# Reworking a Nanobody Interface Against Cytidine Deaminase

The target is cytidine deaminase, and the binder is a nanobody; residues are numbered sequentially along each chain.

Target sequence: MAIDLIRSAIEASQNAYVPYSHFPIGAAVKAKDGQIYQGCNIENASFGLTNCGERTAIFKAISEGQRDLEEIAIYGETQEPISPCGACRQVMAEFFEPTAQVTLAAKDGRTAKMTVGDLLPYSFLDLK

Starting binder sequence: QVQLVEYGGGSVQAGGYLRLSCVASGSISSFFLMGWYRQAPGKERELVASIISDGDTYYADSVKGRFTISRDNAKNTVYLQMNSLKPEDTAVYYCAAAEHYHLANMYWGQGTQVTVSS

Predicted structure:
Amino acid sequence: MAIDLIRSAIEASQNAYVPYSHFPIGAAVKAKDGQIYQGCNIENASFGLTNCGERTAIFKAISEGQRDLEEIAIYGETQEPISPCGACRQVMAEFFEPTAQVTLAAKDGRTAKMTVGDLLPYSFLDLK
Amino acid sequence: QVQLVEYGGGSVQAGGYLRLSCVASGSISSFFLMGWYRQAPGKERELVASIISDGDTYYADSVKGRFTISRDNAKNTVYLQMNSLKPEDTAVYYCAAAEHYHLANMYWGQGTQVTVSS
Repeated sequence: MAIDLIRSAIEASQNAYVPYSHFPIGAAVKAKDGQIYQGCNIENASFGLTNCGERTAIFKAISEGQRDLEEIAIYGETQEPISPCGACRQVMAEFFEPTAQVTLAAKDGRTAKMTVGDLLPYSFLDLK
Repeated sequence: QVQLVEYGGGSVQAGGYLRLSCVASGSISSFFLMGWYRQAPGKERELVASIISDGDTYYADSVKGRFTISRDNAKNTVYLQMNSLKPEDTAVYYCAAAEHYHLANMYWGQGTQVTVSS
């Protein structure tokens, strides 16, 4: 469990660029070598160009050369933890093993834990 | 296709009230976020109030305590009760809805004029 990873996601959410929703999301990805990569949602007036916090964190890790991502935490200041959207779930499936831990954190310490495989139950998985 | 239609705009004296409503129709049955934005002449569009699917709300500082946002998920409808209206509230008010928090598929209404006379 990554209490430190959840704190990292909370920190990341403070940098969110959210003039259109005012709804900050932060994410933190832990790679196999122990490095942590933060991301936050970055909104745009053009609807196709908004980037969610979880994708921002994942793409940062990949662009810095990481290929083995083990765990991700996602924070939003909501009453209940919020599941990633379908696009973000597909991005997670590309770079994480199906058994990789996903922690969804809400305000007041509420969390939900699941795996990447749990988020995309109809995904095409190769278990060879 | 998703369509958003605003109702309830108009002219009112300062201190008055209006209630806006916005009905979403089309192929999407639920939205994570619904909200109201406004744009006064010569100014940028700004968020006025929003409400997410769990009921949490956001209000711009300029309207806190005067405006109340609510939604009826069964009708895909969002409301804005605007009390103690001021001339500074004069703007075109736009309804918006998004399926998810990252806003990639934000939908917009055509807007409804609100005019507050001093």

All structures and outcomes here are computed, not measured: a change in binding means a change in how favorably a structure prediction model rates the variant's interface.

## Round 1: A104P

For this binder, A104P is predicted to be binding-neutral. Residue 104 sits in CDR3, where the starting Ala104 only grazes the target's Phe47 and Gly48. Pro104 makes fuller contact, packing against Gly48 and Thr50 of the target. Nearby, however, the binder's His100 loses its packing on Pro84 and its side-chain hydrogen bond to the backbone of Cys85. The likely reading is that the gain and the loss roughly cancel. The starting design remains the running best, with Ala104 in place.

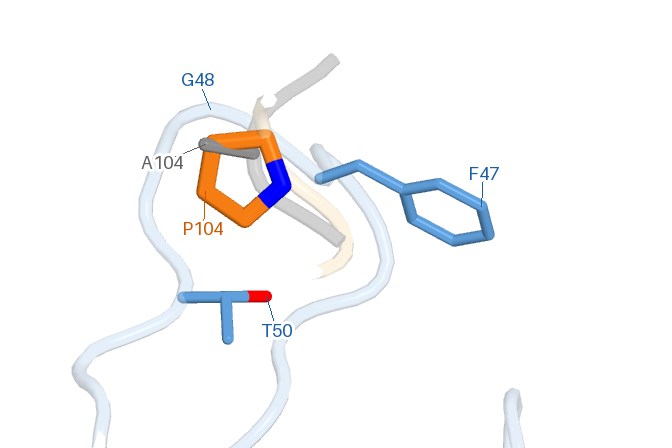
Close-up of A104P, with the old side chain in gray, the new one in orange and the target's Phe47, Gly48 and Thr50 in blue. The close-ups each come from a single predicted structure, whose polar contacts are dashed; the discussion ignores those that don't recur across predictions.

## Round 2: M106H

Versus the running best, M106H is predicted to bind better. Residue 106 lies late in CDR3, beside the target's Phe47. Met106 makes only slight contact there, whereas His106 packs firmly against that ring. The change has a price: the binder's Tyr58 gives up its hydrogen bond to the target's His22, and Leu103 no longer packs on Tyr20. Since this is a single change, the predicted gain belongs to it, probably because the flat aromatic ring of histidine suits a phenylalanine neighbor. M106H is carried forward.

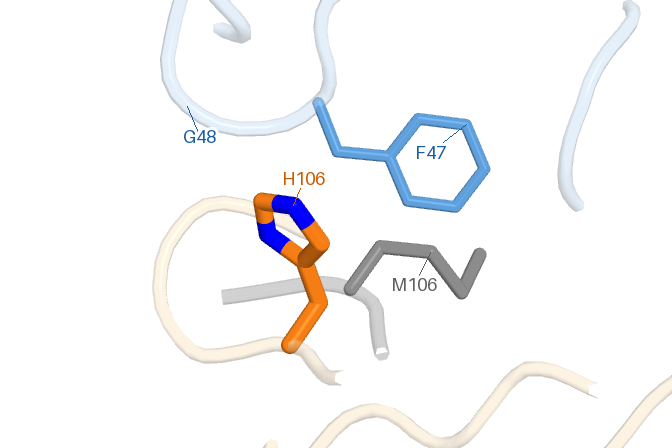
Close-up of M106H, with the target's Phe47 and Gly48.

## Round 3: F32L + S50N + L103H + A104H

Swap in F32L + S50N + L103H + A104H and the binder ends up, by prediction, a much weaker binder. In the running best, Phe32 in CDR1 packs on the target's Ile82, Ser50 in CDR2 lightly meets Ser21, and two CDR3 residues do more: Leu103 covers Ser21, Glu43 and Phe47, while Ala104 rests on Gly48. The model cannot place the variant reliably, so its new contacts are unknown. One plausible cost is the polar His103 replacing a greasy side chain beside Phe47, but four changes came together and none can be singled out. The running best stays as it was.

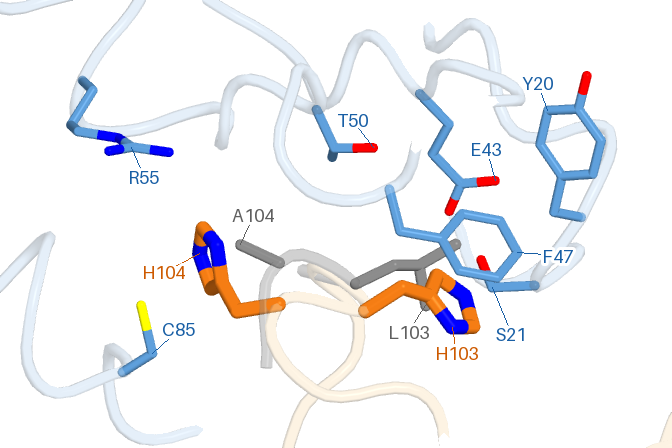
Close-up of L103H and A104H, with the target's Tyr20, Ser21, Glu43, Phe47, Thr50, Arg55 and Cys85.

## Round 4: S50K + A104D

Predicted affinity class for S50K + A104D: severely compromised. Ser50, in CDR2, has only a glancing contact with the target's Ser21, and Ala104, in CDR3, packs on Gly48. Lys50 and Asp104 bring a positive and a negative charge to these two places, and the model finds no dependable arrangement for the result. The old contacts are too modest to explain so large a predicted drop, and the pair does not show which change matters more. Neither is kept.

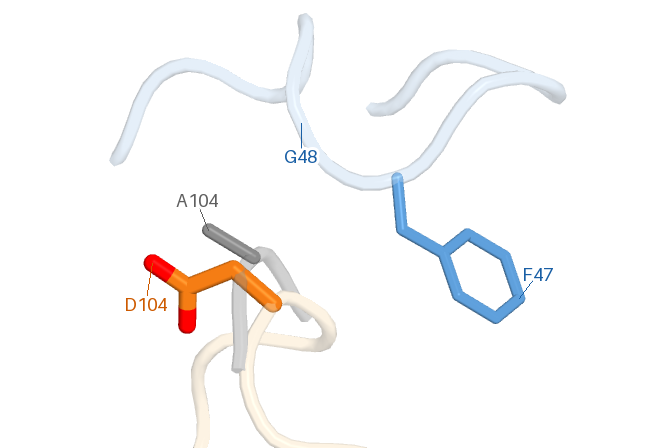
Close-up of A104D, with the target's Phe47 and Gly48.

## Round 5: H102D + L103F

What H102D + L103F does to predicted binding, relative to the running best, is improve it. Both residues are in CDR3. His102 packs on the target's Cys52 and Cys85; Asp102 keeps those contacts and adds a salt bridge with Arg55. Leu103 touches Ser21, Glu43 and Phe47; Phe103 holds all three and extends to Tyr20 and Thr50. The binder's Tyr101 also gains contact with Cys52. A negative charge facing a positive one is a likely contributor, though the larger hydrophobic ring next door may matter as much. Both changes are carried forward.

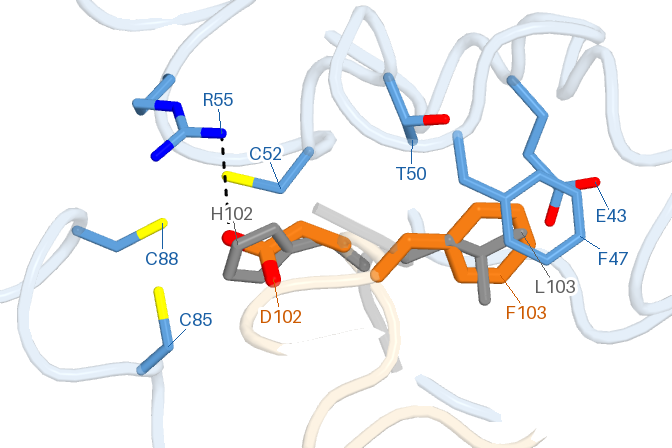
Close-up of L103F and H102D, with the target's Glu43, Phe47, Thr50, Cys52, Arg55, Cys85 and Cys88.

## Round 6: L33D + Y58R + Y101N + D102S

It is the L33D + Y58R + Y101N + D102S variant whose binding is assessed here, and that binding is predicted to be far weaker than the running best's. Leu33 in CDR1 packs on the target's Ser21 and Phe23, and Tyr58 in CDR2 packs on His22. In CDR3, Tyr101 meets Ile25, Cys52, Glu54 and Ile82, with a hydrogen bond to Glu54, while Asp102 pairs with Arg55. No trustworthy pose emerges for the variant. Putting a charged Asp33 against Phe23 is one likely fault among several, and the round cannot rank them. The running best is unchanged.

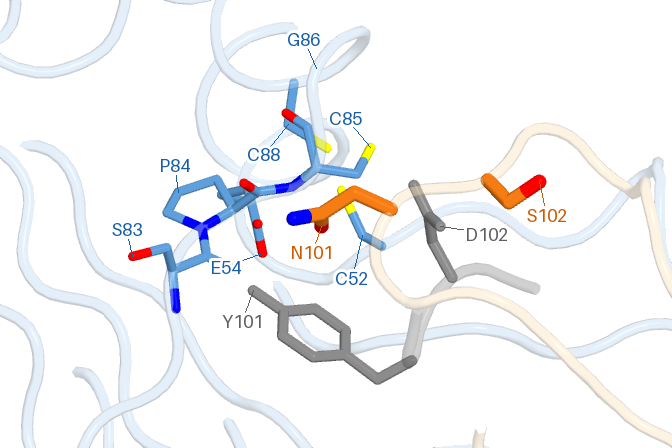
Close-up of Y101N and D102S, laid onto the earlier design's pose, with the target's Cys52, Glu54, Ser83, Pro84, Cys85, Gly86 and Cys88.

## Round 7: D56S + T57Q + Y101M + A104E

For this binder, D56S + T57Q + Y101M + A104E is predicted to help binding. In CDR2, Asp56 has a hydrogen bond to the target's Gln79 and a salt bridge with Lys107; Ser56 keeps the first, loses the second and packs on Phe23. Residue 57 grazes Phe23 either way. In CDR3, Met101 packs on Phe23 and Ile25, giving up Tyr101's contacts with Cys52, Glu54 and Ile82. Ala104 has no steady contact, but Glu104 packs on Cys85 and its side chain hydrogen-bonds to the backbone of Gly86 and Ala87. The binder's Asp54 also gains a backbone hydrogen bond to Gln79 and packing on Glu80. The new polar contacts of Glu104 are a likely part of the gain, but the four changes are not separated. All four are carried forward.

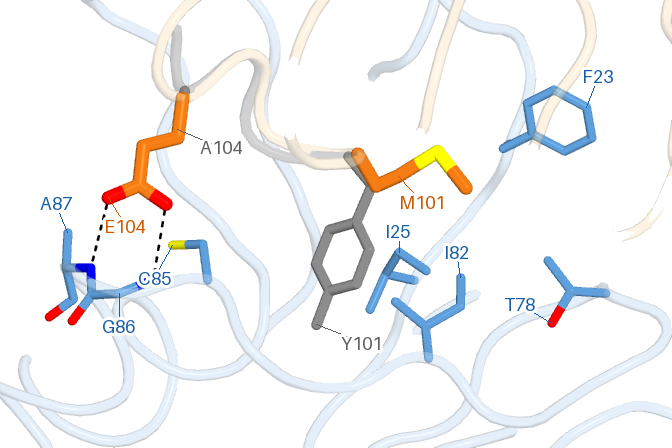
Close-up of Y101M and A104E, with the target's Phe23, Ile25, Thr78, Ile82, Cys85, Gly86 and Ala87.

## Round 8: D54H + D102V

Versus the running best, D54H + D102V is predicted to bind far worse. Asp54, in CDR2, is bonded to the target's Gln79 through its own backbone, and its side chain hydrogen-bonds to the backbone of Gln79 and Glu80. Asp102, in CDR3, holds the salt bridge with Arg55. The model offers no secure placement for His54 or Val102. Valine has no charge to offer Arg55, which probably hurts, but His54 arrives at the same time and may share the blame. Both aspartates stay.

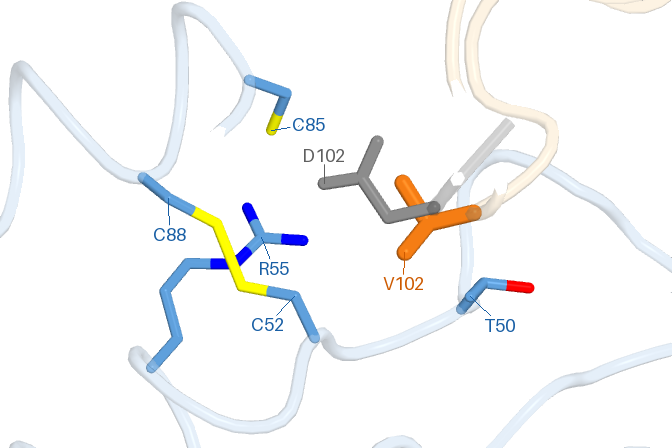
Close-up of D102V, with the target's Thr50, Cys52, Arg55, Cys85 and Cys88.

## Round 9: S56D + D102H + F103L + E104A

Swap in S56D + D102H + F103L + E104A and the binder ends up, by prediction, a much weaker binder. These changes restore earlier residues, and here the new contacts are visible. Asp56 regains its salt bridge with the target's Lys107 and still bonds to Gln79. In CDR3, His102 keeps Cys52 and Cys85 but loses Arg55; Leu103 retains only Glu43 and Phe47; and Ala104 loses the bonds to Gly86 and Ala87, merely brushing Phe47. The salt bridge to Lys107 evidently does not make up for what CDR3 gives away, although the share of each change is unknown. The running best holds.

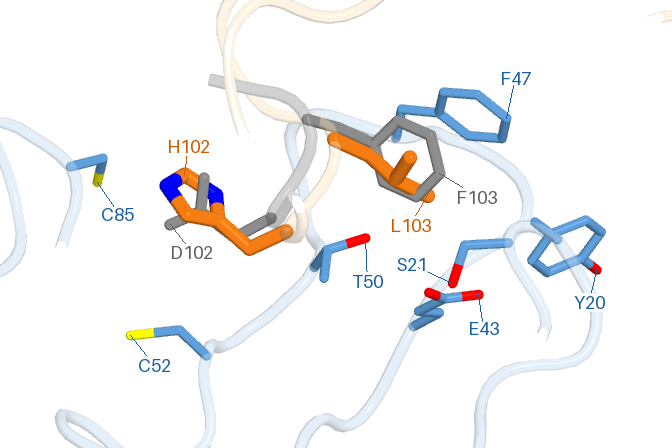
Close-up of D102H and F103L, with the target's Tyr20, Ser21, Glu43, Phe47, Thr50, Cys52 and Cys85.

## Round 10: F32L + G55Y

Predicted affinity class for F32L + G55Y: compromised. Phe32, in CDR1, packs on the target's Ile82; the smaller Leu32 barely reaches it. In CDR2, Gly55 and Tyr55 alike make only faint contact with Gln79, so the added ring brings no visible return. Elsewhere, the binder's Leu47 loses its packing on His22, and Asp54 loses its backbone hydrogen bond to Gln79. Reduced hydrophobic contact at Ile82 is a plausible cause, but the two changes are not isolated. Neither is kept.

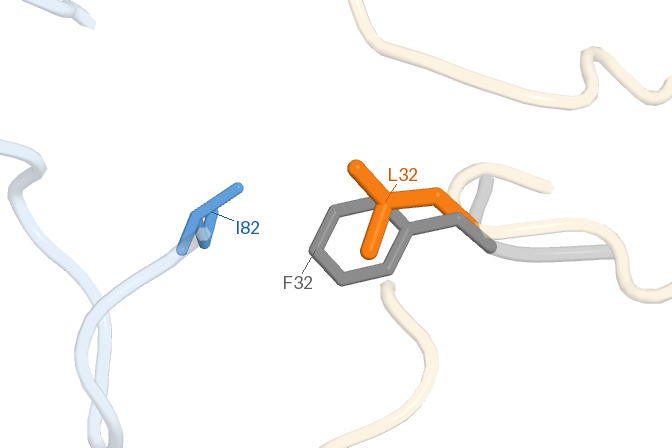
Close-up of F32L, with the target's Ile82.

## Round 11: L33W

What L33W does to predicted binding, relative to the running best, is reduce it greatly. Leu33, in CDR1, packs on the target's Ser21 and Phe23, and Trp33 touches the same two residues. The losses lie around it: the binder's Leu47 no longer packs on Tyr20 or Ser21, and Asp54 loses its backbone hydrogen bond to Gln79. As the only change, L33W carries the whole predicted loss. Tryptophan is much bulkier than leucine, so it may be crowding its neighbors. Leu33 is retained.

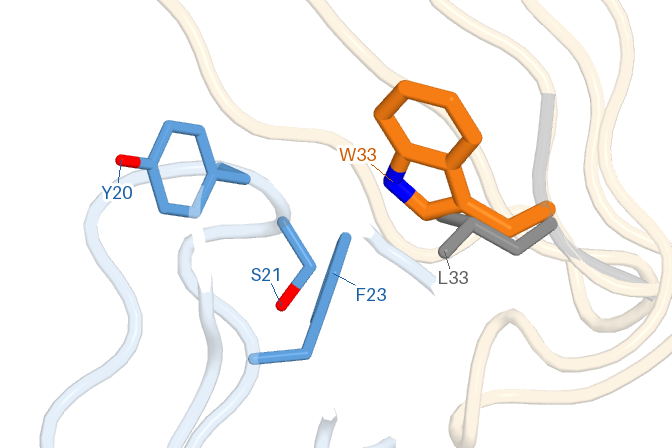
Close-up of L33W, with the target's Tyr20, Ser21 and Phe23.

## Round 12: I52N + S56F + D102Y + F103R

It is the I52N + S56F + D102Y + F103R variant whose binding is assessed here, and that binding is predicted to be far weaker than the running best's. In CDR2, Ile52 packs on the target's Phe23 and Thr78, and Ser56 bonds to Gln79. In CDR3, Asp102 pairs with Arg55, and Phe103 spans Tyr20, Ser21, Glu43, Phe47 and Thr50. The model settles on no credible pose for the replacements. Polar Asn52 is a poor match for Phe23, one likely problem among four inseparable changes. The running best stands.

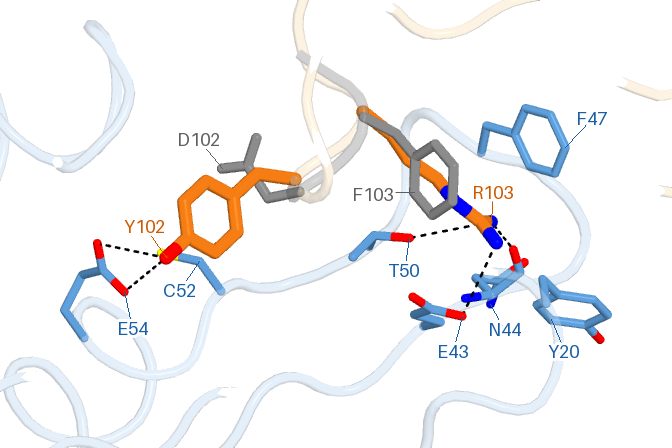
Close-up of D102Y and F103R, with the target's Tyr20, Glu43, Asn44, Phe47, Thr50, Cys52 and Glu54.

## Round 13: F32S + M101Y

For this binder, F32S + M101Y is predicted to hinder binding. Phe32 packs on the target's Ile82, while the small, polar Ser32 has no lasting contact. In CDR3, Met101 packs on Phe23 and Ile25; Tyr101 keeps Ile25, takes up Ile82 and lets go of Phe23. The binder's Leu33 also stops packing on Ser21, and Asp54 loses its backbone bond to Gln79 and its contact with Glu80. The lost hydrophobic surface at residue 32 probably contributes, but M101Y cannot be cleared. Phe32 and Met101 remain.

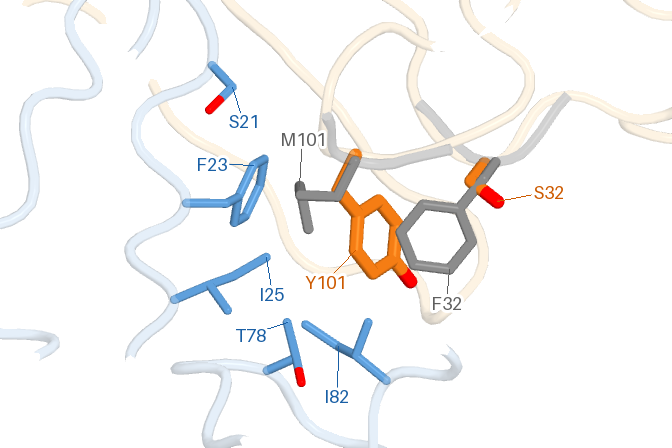
Close-up of M101Y and F32S, with the target's Ser21, Phe23, Ile25, Thr78 and Ile82.

## Round 14: D54K + S56N + D102S + F103H

Versus the running best, D54K + S56N + D102S + F103H is predicted to bind far worse. The CDR2 pair, Asp54 and Ser56, bonds with the target around Gln79 and Glu80; the CDR3 pair, Asp102 and Phe103, supplies the Arg55 salt bridge and the broad contact from Tyr20 to Thr50. The variant has no pose worth reading in detail. Ser102 cannot form a salt bridge with Arg55, a likely cost, yet all four sites change together. None of the changes is adopted.

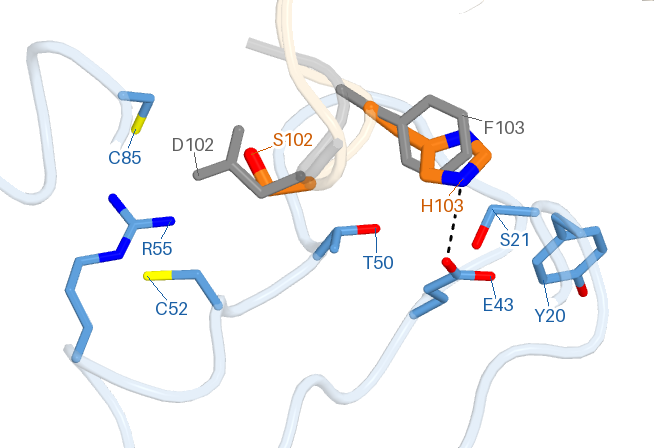
Close-up of F103H and D102S, with the target's Tyr20, Ser21, Glu43, Thr50, Cys52, Arg55 and Cys85.

## Round 15: D54H + F103M

Swap in D54H + F103M and the binder ends up, by prediction, a much weaker binder. This time the contacts can be followed. His54 still packs on the target's Glu80 but loses every hydrogen bond that Asp54 makes with Gln79 and Glu80. Met103 covers Tyr20, Ser21, Glu43 and Phe47, missing only Phe103's contact with Thr50. The larger visible loss is at residue 54, which suggests, without proving, that D54H does more of the damage. The running best keeps Asp54 and Phe103.

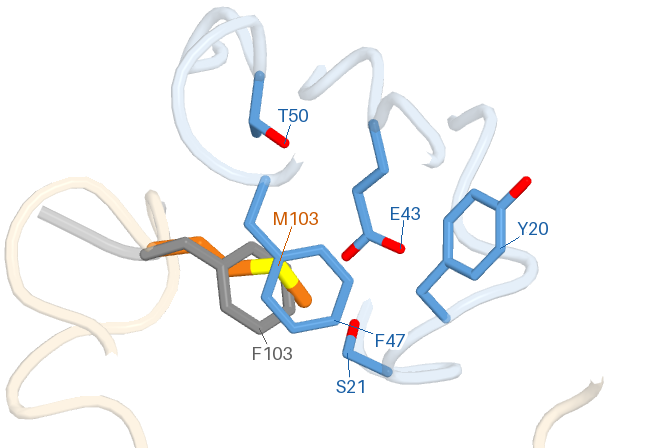
Close-up of F103M, with the target's Tyr20, Ser21, Glu43, Phe47 and Thr50.

## Round 16: D54N + S56M

Predicted affinity class for D54N + S56M: severely compromised. Asp54 bonds to the target's Gln79 and Glu80, and Ser56 packs on Phe23 while hydrogen-bonding to Gln79. The model gives no firm position for Asn54 or Met56. Methionine's side chain is poorly suited to replacing serine's hydrogen bond, and asparagine lacks aspartate's charge; either could matter, and the round does not separate them. Both changes are dropped.

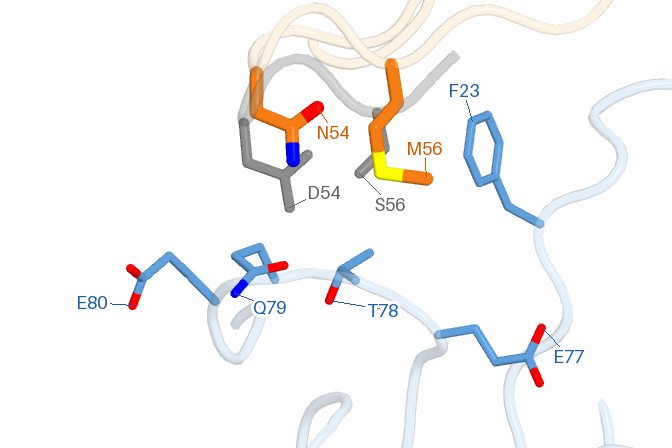
Close-up of D54N and S56M, with the target's Phe23, Glu77, Thr78, Gln79 and Glu80.

## The Overall Best Design

The overall best is the variant from round 7, which carries M106H + H102D + L103F + D56S + T57Q + Y101M + A104E. It is predicted to bind far better than the starting design, with moderate confidence in the modelled interface.

Final binder sequence: QVQLVEYGGGSVQAGGYLRLSCVASGSISSFFLMGWYRQAPGKERELVASIISDGSQYYADSVKGRFTISRDNAKNTVYLQMNSLKPEDTAVYYCAAAEHMDFENHYWGQGTQVTVSS

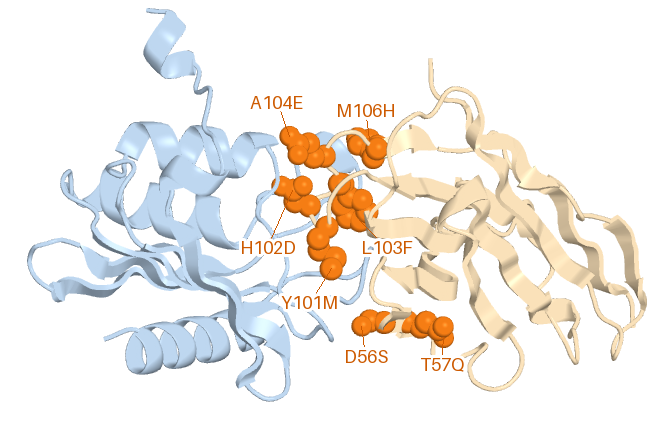
The whole final complex, with the target in pale blue, the binder in pale orange and the side chains that differ from the start as orange spheres.

## What This Target Wants from a Binder

The predictions favor a CDR3 that mixes hydrophobic reach with well-placed charge. At residue 103 they favor a large aromatic: Phe103 spans the target's Tyr20 to Thr50, and every variant replacing it falls, though always alongside other changes. At residue 102 they favor aspartate, facing Arg55; serine, valine, histidine and tyrosine all appear only in weaker combinations. Glu104 arrives in a successful group and bonds to the backbone of Gly86 and Ala87, while proline there, tested alone in the starting design, is neutral. His106, against Phe47, is the one gain credited to a single change.

CDR2 calls for Asp54, beside Gln79 and Glu80: histidine, lysine and asparagine all accompany large predicted losses. Ser56 looks preferable to the bulkier residues tried, again only in combination. Ile52 offers a hydrophobic contact for Phe23, and its one polar replacement sits in a failed group.

In CDR1, Leu33 should stay medium-sized and hydrophobic: tryptophan alone is predicted to be very costly, and aspartate appears in a losing set. Phe32 seems worth keeping for Ile82, since leucine and serine both come with losses.

What to avoid, then, is removing the charge facing Arg55, disturbing the bonds around Gln79, or crowding the surface near Ser21 and Phe23. A new contact is not enough by itself: the salt bridge to Lys107 returns in a variant that is predicted to be much weaker overall.